# Changing a minibinder against D-aminoacyl-tRNA deacylase

The target is D-aminoacyl-tRNA deacylase from an unclassified Clostridium.

Target sequence: MKIVLQRVSHASVTVDEKVIGAIGQGFLVLLGVSDTDTEEIADKMVDKLCKLRIFQDDQGKTNLSLADVGGELLVVSQFTLYADCRKGNRPSFIKAGAPELANRLYEYVVERCRTYVDKVEHGEFGADMKVELLNDGPFTLVLDSEEICR

Starting binder: GRRRYRIILVLRPPPDPDEPAVEVSVEPDDGDTVEIIDVDDDDGTVSLVIIVTDPDGEEDIIVYPFFLRARPS

This is the structural model for those sequences.
Amino acid sequence: MKIVLQRVSHASVTVDEKVIGAIGQGFLVLLGVSDTDTEEIADKMVDKLCKLRIFQDDQGKTNLSLADVGGELLVVSQFTLYADCRKGNRPSFIKAGAPELANRLYEYVVERCRTYVDKVEHGEFGADMKVELLNDGPFTLVLDSEEICR
Amino acid sequence: GRRRYRIILVLRPPPDPDEPAVEVSVEPDDGDTVEIIDVDDDDGTVSLVIIVTDPDGEEDIIVYPFFLRARPS
């Protein structure tokens, strides 16, 4: 499971010209599901992302967690996080989860985030999505389950 | 951070291989310049790099690893 996490002042997702999710301060979470992902992996990844201390305190130090600032989550599926271009002229998505698995674990991740965070918004799996954000920083992290969940 | 940029990501479902999977635009402050580039990693992955330069020449760099169109090897 791969997560690209962007610290934001606010973010929203639009599908068919309708805002379907919007947050204030918190994280934009771009989620990639692999063919080997499980609910146990998702639990560990959600626990990690919700406990990161990357918000600035009043001294300008990254000492505060999502909980400390009352931060919110916008969770958006992004299968291209498992793109592989090492062979041929076309991208390969051979490690990406099948659509059924990817959607099930995407929904699972959203629900697990709600055990940590009061406001968890999400996109629509498989839709054309317009994501608008105001970055806070910038501050971007990559979380990879192959590194975290070993 | 003091500097904040409005970023728009257009995310599409599994694409035609000939189309970009992500379109990106950035709305900088007045007087800023924006450069958006793809950076090839040695392992065949691609990063989107957004460089915002203020009028004094100070740069902010935003990196989205594995986020862009796949690259042929």

All structures and binding effects here are model predictions, and experiments might show something different.

## G1A, R6W, R12E

G1A, R6W and R12E are predicted to weaken binding greatly, leaving no reliable pose. Tryptophan cannot keep binder R6's salt bridge to target E132, and R12E puts an acid beside target D128. Either could be costly. The starting binder remains the working design.

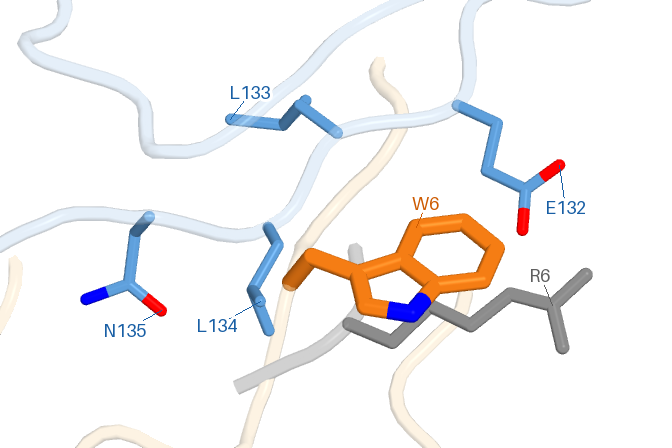
R6W on the earlier pose near target E132 and L134, with the old side chain gray, the new one orange and target residues blue. These views use one predicted model apiece and draw its polar contacts as dashes; the text follows the consensus of the predictions, so the two can differ.

## V22H, V63L, S73Y

With V22H, V63L and S73Y, predicted affinity falls and the binder's placement becomes uncertain. The old valines only graze target Q78 and T140, and S73 has no lasting contact, so the contacts offer little explanation. The mutant is dropped.

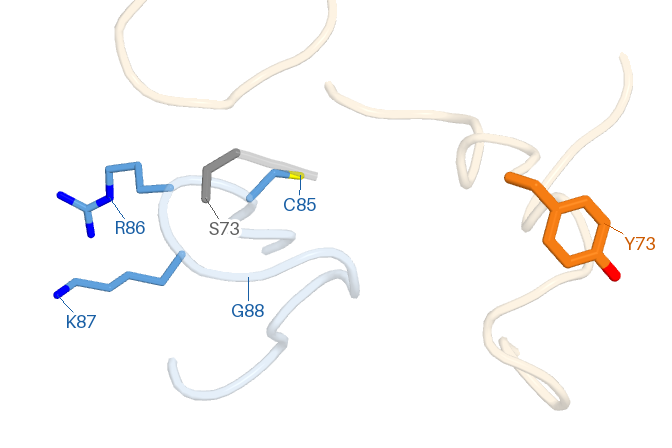
S73Y on the earlier pose, near target C85, R86, K87 and G88.

## R4Q, D60T, Y64F

R4Q, D60T and Y64F give a predicted gain. Binder Q4 keeps its contacts with target S9 and L134 and adds a hydrogen bond to the N135 backbone, while T60 meets target P138. On the binder's fifth strand, F64 trades a hydrogen bond to target Q6 for packing against Q6 and L30.

Neighboring V63 gains backbone hydrogen bonds to target Q6 and T140, so losing the hydroxyl may let the strand sit closer. This becomes the working design.

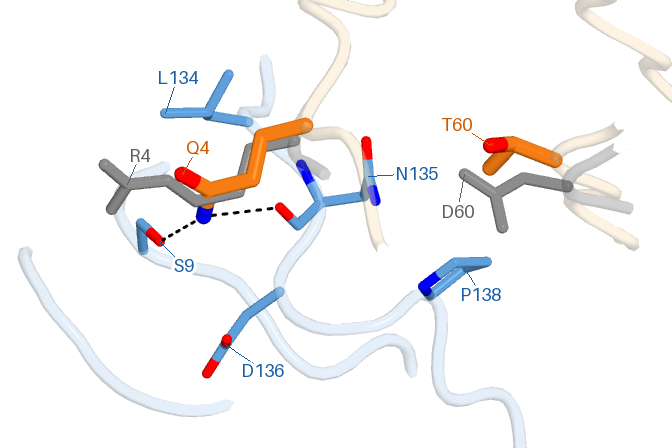
R4Q and D60T with target S9, L134, N135 and P138.

## V46Q, I61T, L68A

V46Q, I61T and L68A leave predicted binding about the same. Binder Q46 still rests on target C85, T61 still grazes P138, and the smaller A68 still reaches P91. Binder R2 gains a salt bridge to target D136 without evident benefit. The working design stays.

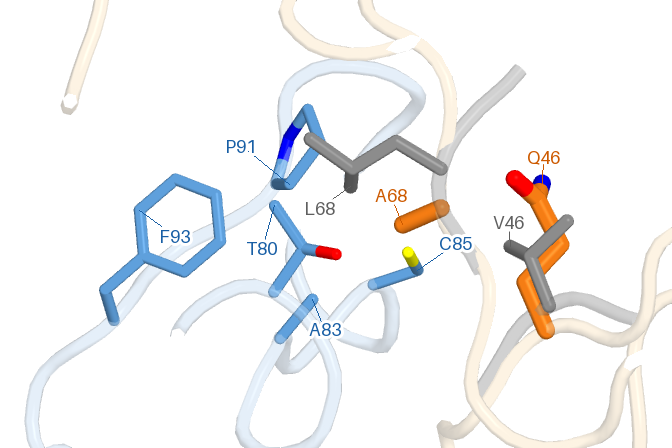
L68A and V46Q near target A83, C85 and P91.

## L9A, D18E, F64L

L9A, D18E and F64L bring a large predicted loss, with no dependable pose. Binder L9 pairs its backbone with target V131 and leans on L133, which alanine may be too short to cover. F64L removes the ring beside target Q6 and L30, and D18E lengthens a side chain salt-bridged to target R90. None is kept.

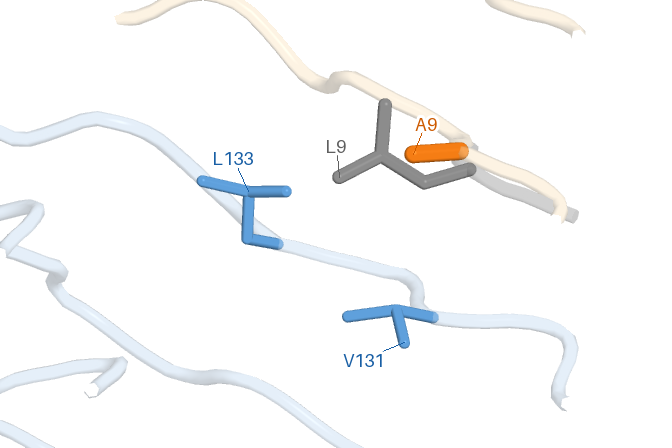
L9A beside target V131 and L133.

## R3K, P14E, D30P

For R3K, P14E and D30P, predicted binding is stronger. Binder K3 keeps the backbone hydrogen bond to target N135, while loop residues E14 and P30 make no lasting target contact. The contacts do not explain the gain. All three changes enter the working design.

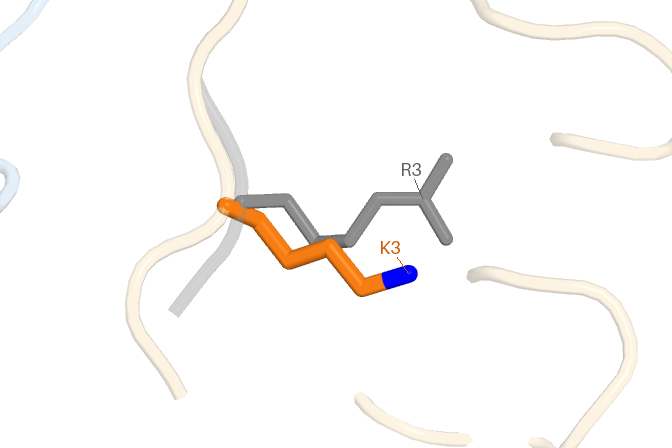
R3K, with no target residue near enough to draw.

## I7Y, L9D, V63L

After I7Y, L9D and V63L, predicted affinity falls sharply and no convincing pose emerges. Binder I7 and L9 pair with target L133 and V131 along a strand edge, where a bulky ring or a charge may fit poorly. V63L also alters a residue whose backbone bonds to target Q6 and T140. The mutant is discarded.

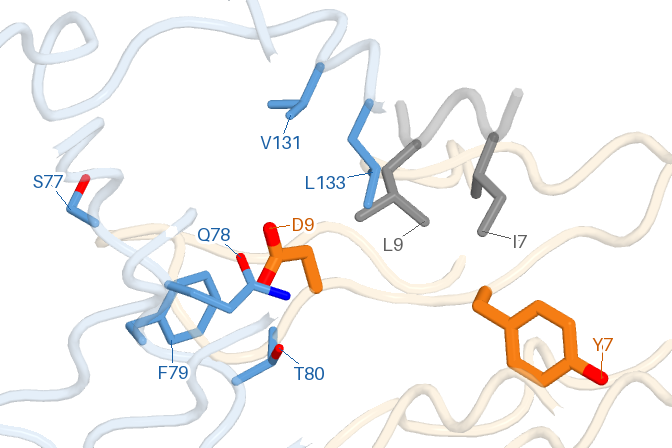
I7Y and L9D on the earlier pose, near target F79, V131 and L133.

## Q4R, I37R, L68A

Q4R, I37R and L68A have little effect on predicted affinity. Binder R4 keeps target S9 and L134, exchanging the hydrogen bond to N135 for a salt bridge to D136. R37 makes no steady contact, and A68 again reaches target P91. Either long polar residue seems acceptable at position 4. The working design is unchanged.

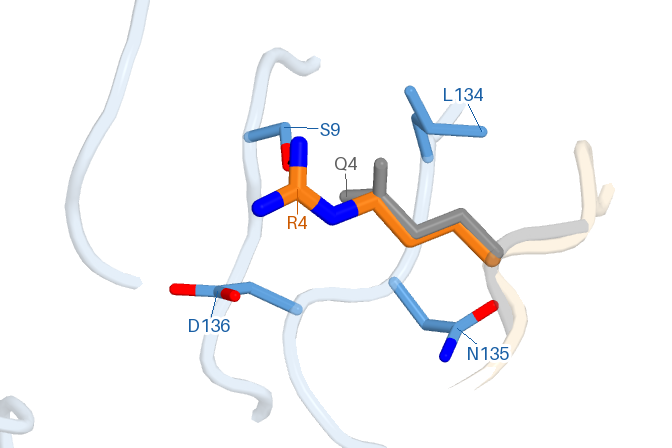
Q4R with target S9, L134, N135 and D136.

## K3R, T60D, F64Y

K3R, T60D and F64Y, all reversions, are predicted to weaken binding. Binder R3 shifts from target N135 to G137, and D60 retains P138. Y64 regains its hydrogen bond to target Q6, but binder V63 and P65 lose their contacts with target T140. This fits the idea that the hydroxyl hinders the strand's seating, though it is not tested alone. K3, T60 and F64 stay.

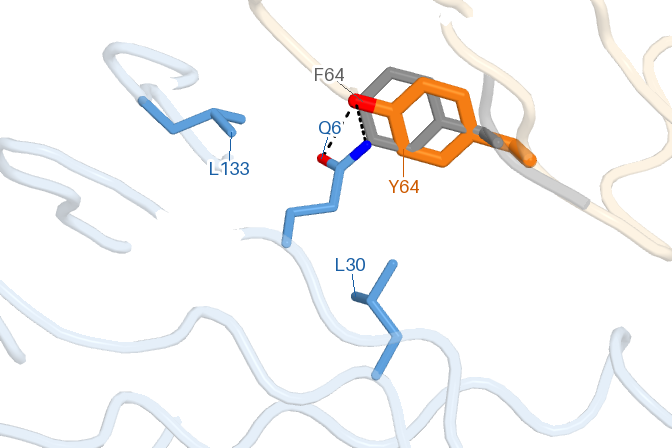
F64Y beside target Q6, L30 and L133.

## I7Q, R12L, F67L

With I7Q, R12L and F67L, predicted binding is much weaker and the pose unresolved. I7Q puts a polar group against hydrophobic target L133, R12L removes a positive charge near target D128, and F67L shrinks a side chain touching target L30, Q78 and L81. Their shares cannot be separated, and the mutant is set aside.

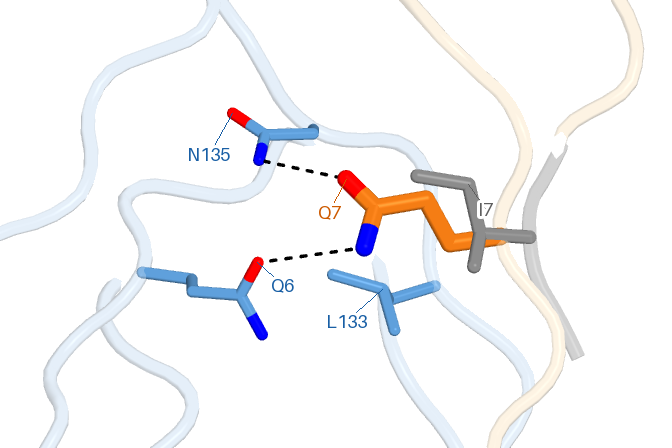
I7Q near target Q6, L133 and N135.

## Q4Y, P13V, L68Y

Q4Y, P13V and L68Y produce a predicted loss. Binder Y4 lies against target S9, L134 and D136 but lacks glutamine's hydrogen bonds. V13 gives up target F79 and gains a backbone hydrogen bond to D128, while Y68 spreads onto target A83 and C85. The added packing apparently fails to offset the losses, so nothing carries forward.

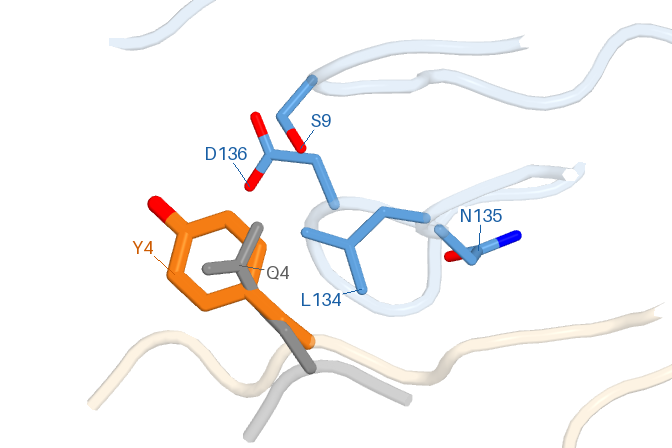
Q4Y with target S9, L134, N135 and D136.

## V46I, F64Q, F66H

Predicted affinity falls with V46I, F64Q and F66H. Binder Q64 hydrogen-bonds to target Q6 instead of packing on it, and, as with tyrosine, that bond brings no evident advantage. H66 keeps target L81 and V142 but loses K2, and I46 has no steady contact. Binder Q4 and Y5 also lose hydrogen bonds to target N135. The working design stands.

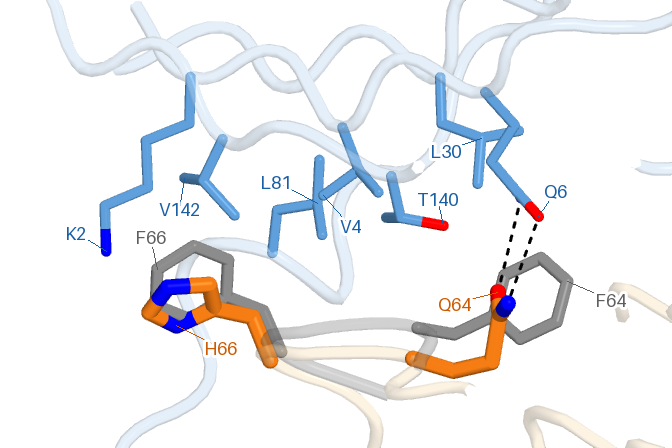
F66H and F64Q near target K2, Q6, L81 and V142.

## T45S, F66G, F67L

T45S, F66G and F67L are predicted to strengthen binding. Binder G66 gives up the ring's contacts with target K2, L81 and V142 but gains a backbone hydrogen bond to T80. L67 keeps only target Q78, S45 brushes A83, and binder V46 settles against C85. Glycine's flexibility may let this loop bring its backbone closer. This is the new working design.

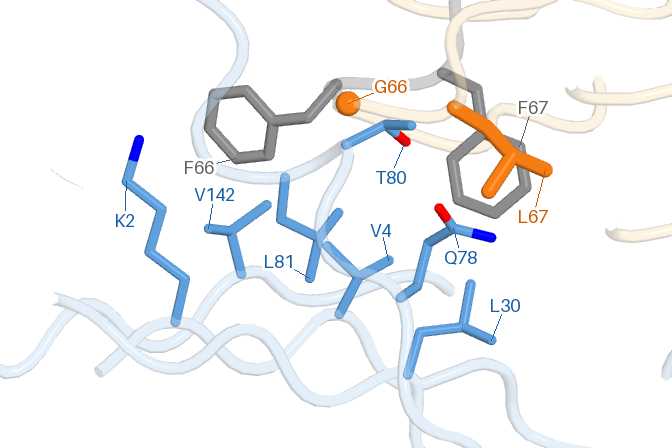
F67L and F66G near target Q78, T80, L81 and V142.

## Y5R, I7L, L67M

Y5R, I7L and L67M make predicted binding much weaker. Binder R5 and L7 keep their backbone pairing, and M67 adds contacts with target L30 and T80. However, binder positions 3, 4 and 5 lose hydrogen bonds to target N135, and R6 packs less against E132. The first strand may prefer β-branched isoleucine even to leucine. These changes are dropped.

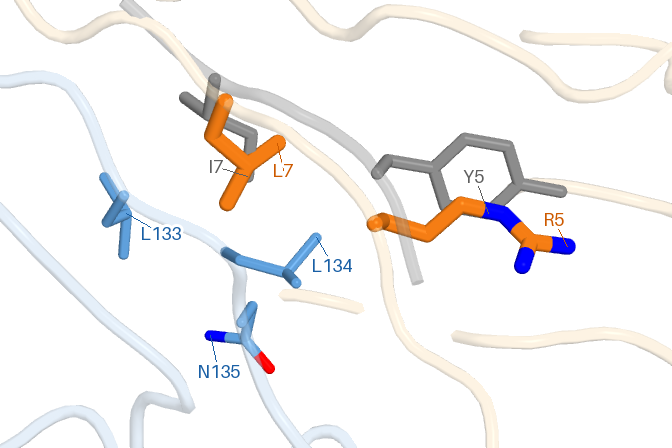
I7L and Y5R along target L133, L134 and N135.

## Q4I, L67R, P72L

Q4I, L67R and P72L cause a steep predicted loss. Binder I4 still touches target L134, but its side chain cannot hydrogen-bond to S9 or N135. R67 leaves target Q78, and neighboring G66 loses its bond to T80. L72 makes no lasting contact. Both ends of the interface seem to loosen, and the working design is retained.

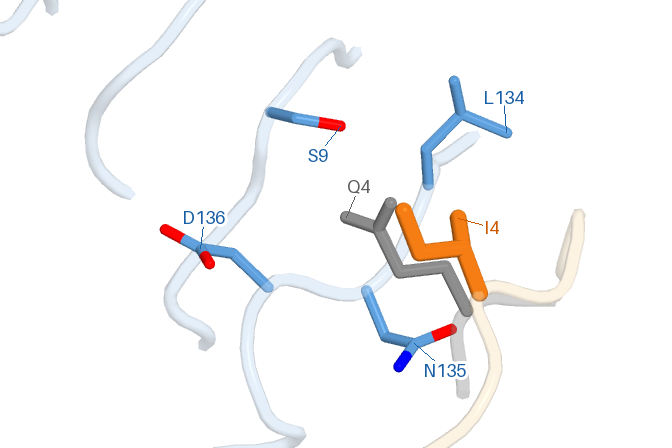
Q4I with target S9, L134 and N135.

## L9F, I62V, L68E

With L9F, I62V and L68E, predicted affinity drops markedly and the pose shifts. Binder F9 keeps its pairing with target V131 and touches L133, and V62 keeps P138. E68 abandons target T80, C85 and P91 for a salt bridge to K2, while binder G44 and V46 lose C85. The charge may draw this loop out of place. The mutant is not adopted.

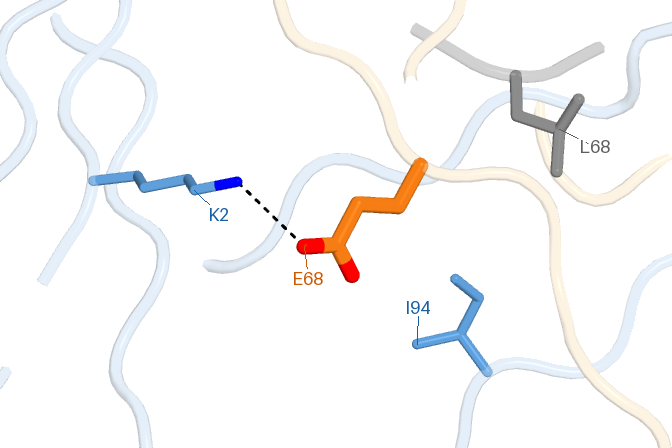
L68E near target K2 and I94, with the old binder laid onto the new pose.

## The final design

The best design carries R3K, R4Q, P14E, D30P, T45S, D60T, Y64F, F66G and F67L. Its predicted binding is far stronger than the starting binder's, and its interface is modelled with confidence.

Final binder: GRKQYRIILVLRPEPDPDEPAVEVSVEPDPGDTVEIIDVDDDDGSVSLVIIVTDPDGEETIIVFPGLLRARPS

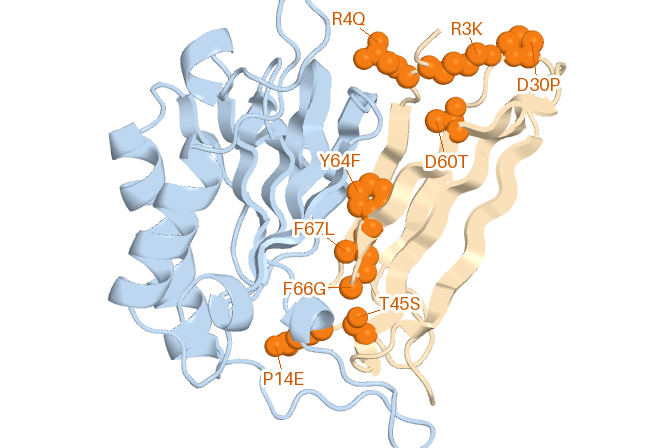
The final complex, with the target pale blue, the binder pale orange and changed side chains as orange spheres.

## What this target wants

The predictions favor backbone pairing of binder positions 5, 7, 9 and 11 with target N135, L133, V131 and M129. I7 and L9 look worth keeping, since every mutant replacing either has much weaker predicted binding, though always alongside other changes. R6 and R12 suit the acidic target residues E132 and D128. Position 4 favors a long polar side chain, glutamine or arginine, that can hydrogen-bond to target S9.

On the fifth strand, the predictions favor V63, F64 and P65 seated against target Q6 and T140. The following loop does well with flexible G66 bonding to target T80, L67 against Q78, and a nonpolar residue at 68 against P91, where alanine also appears tolerated.

The predictions disfavor charges at binder positions 9, 67 and 68, polar groups at 7 and 64, and isoleucine or tyrosine at 4. Extra side-chain contacts appear to be a poor trade when they cost hydrogen bonds to target N135 or T80.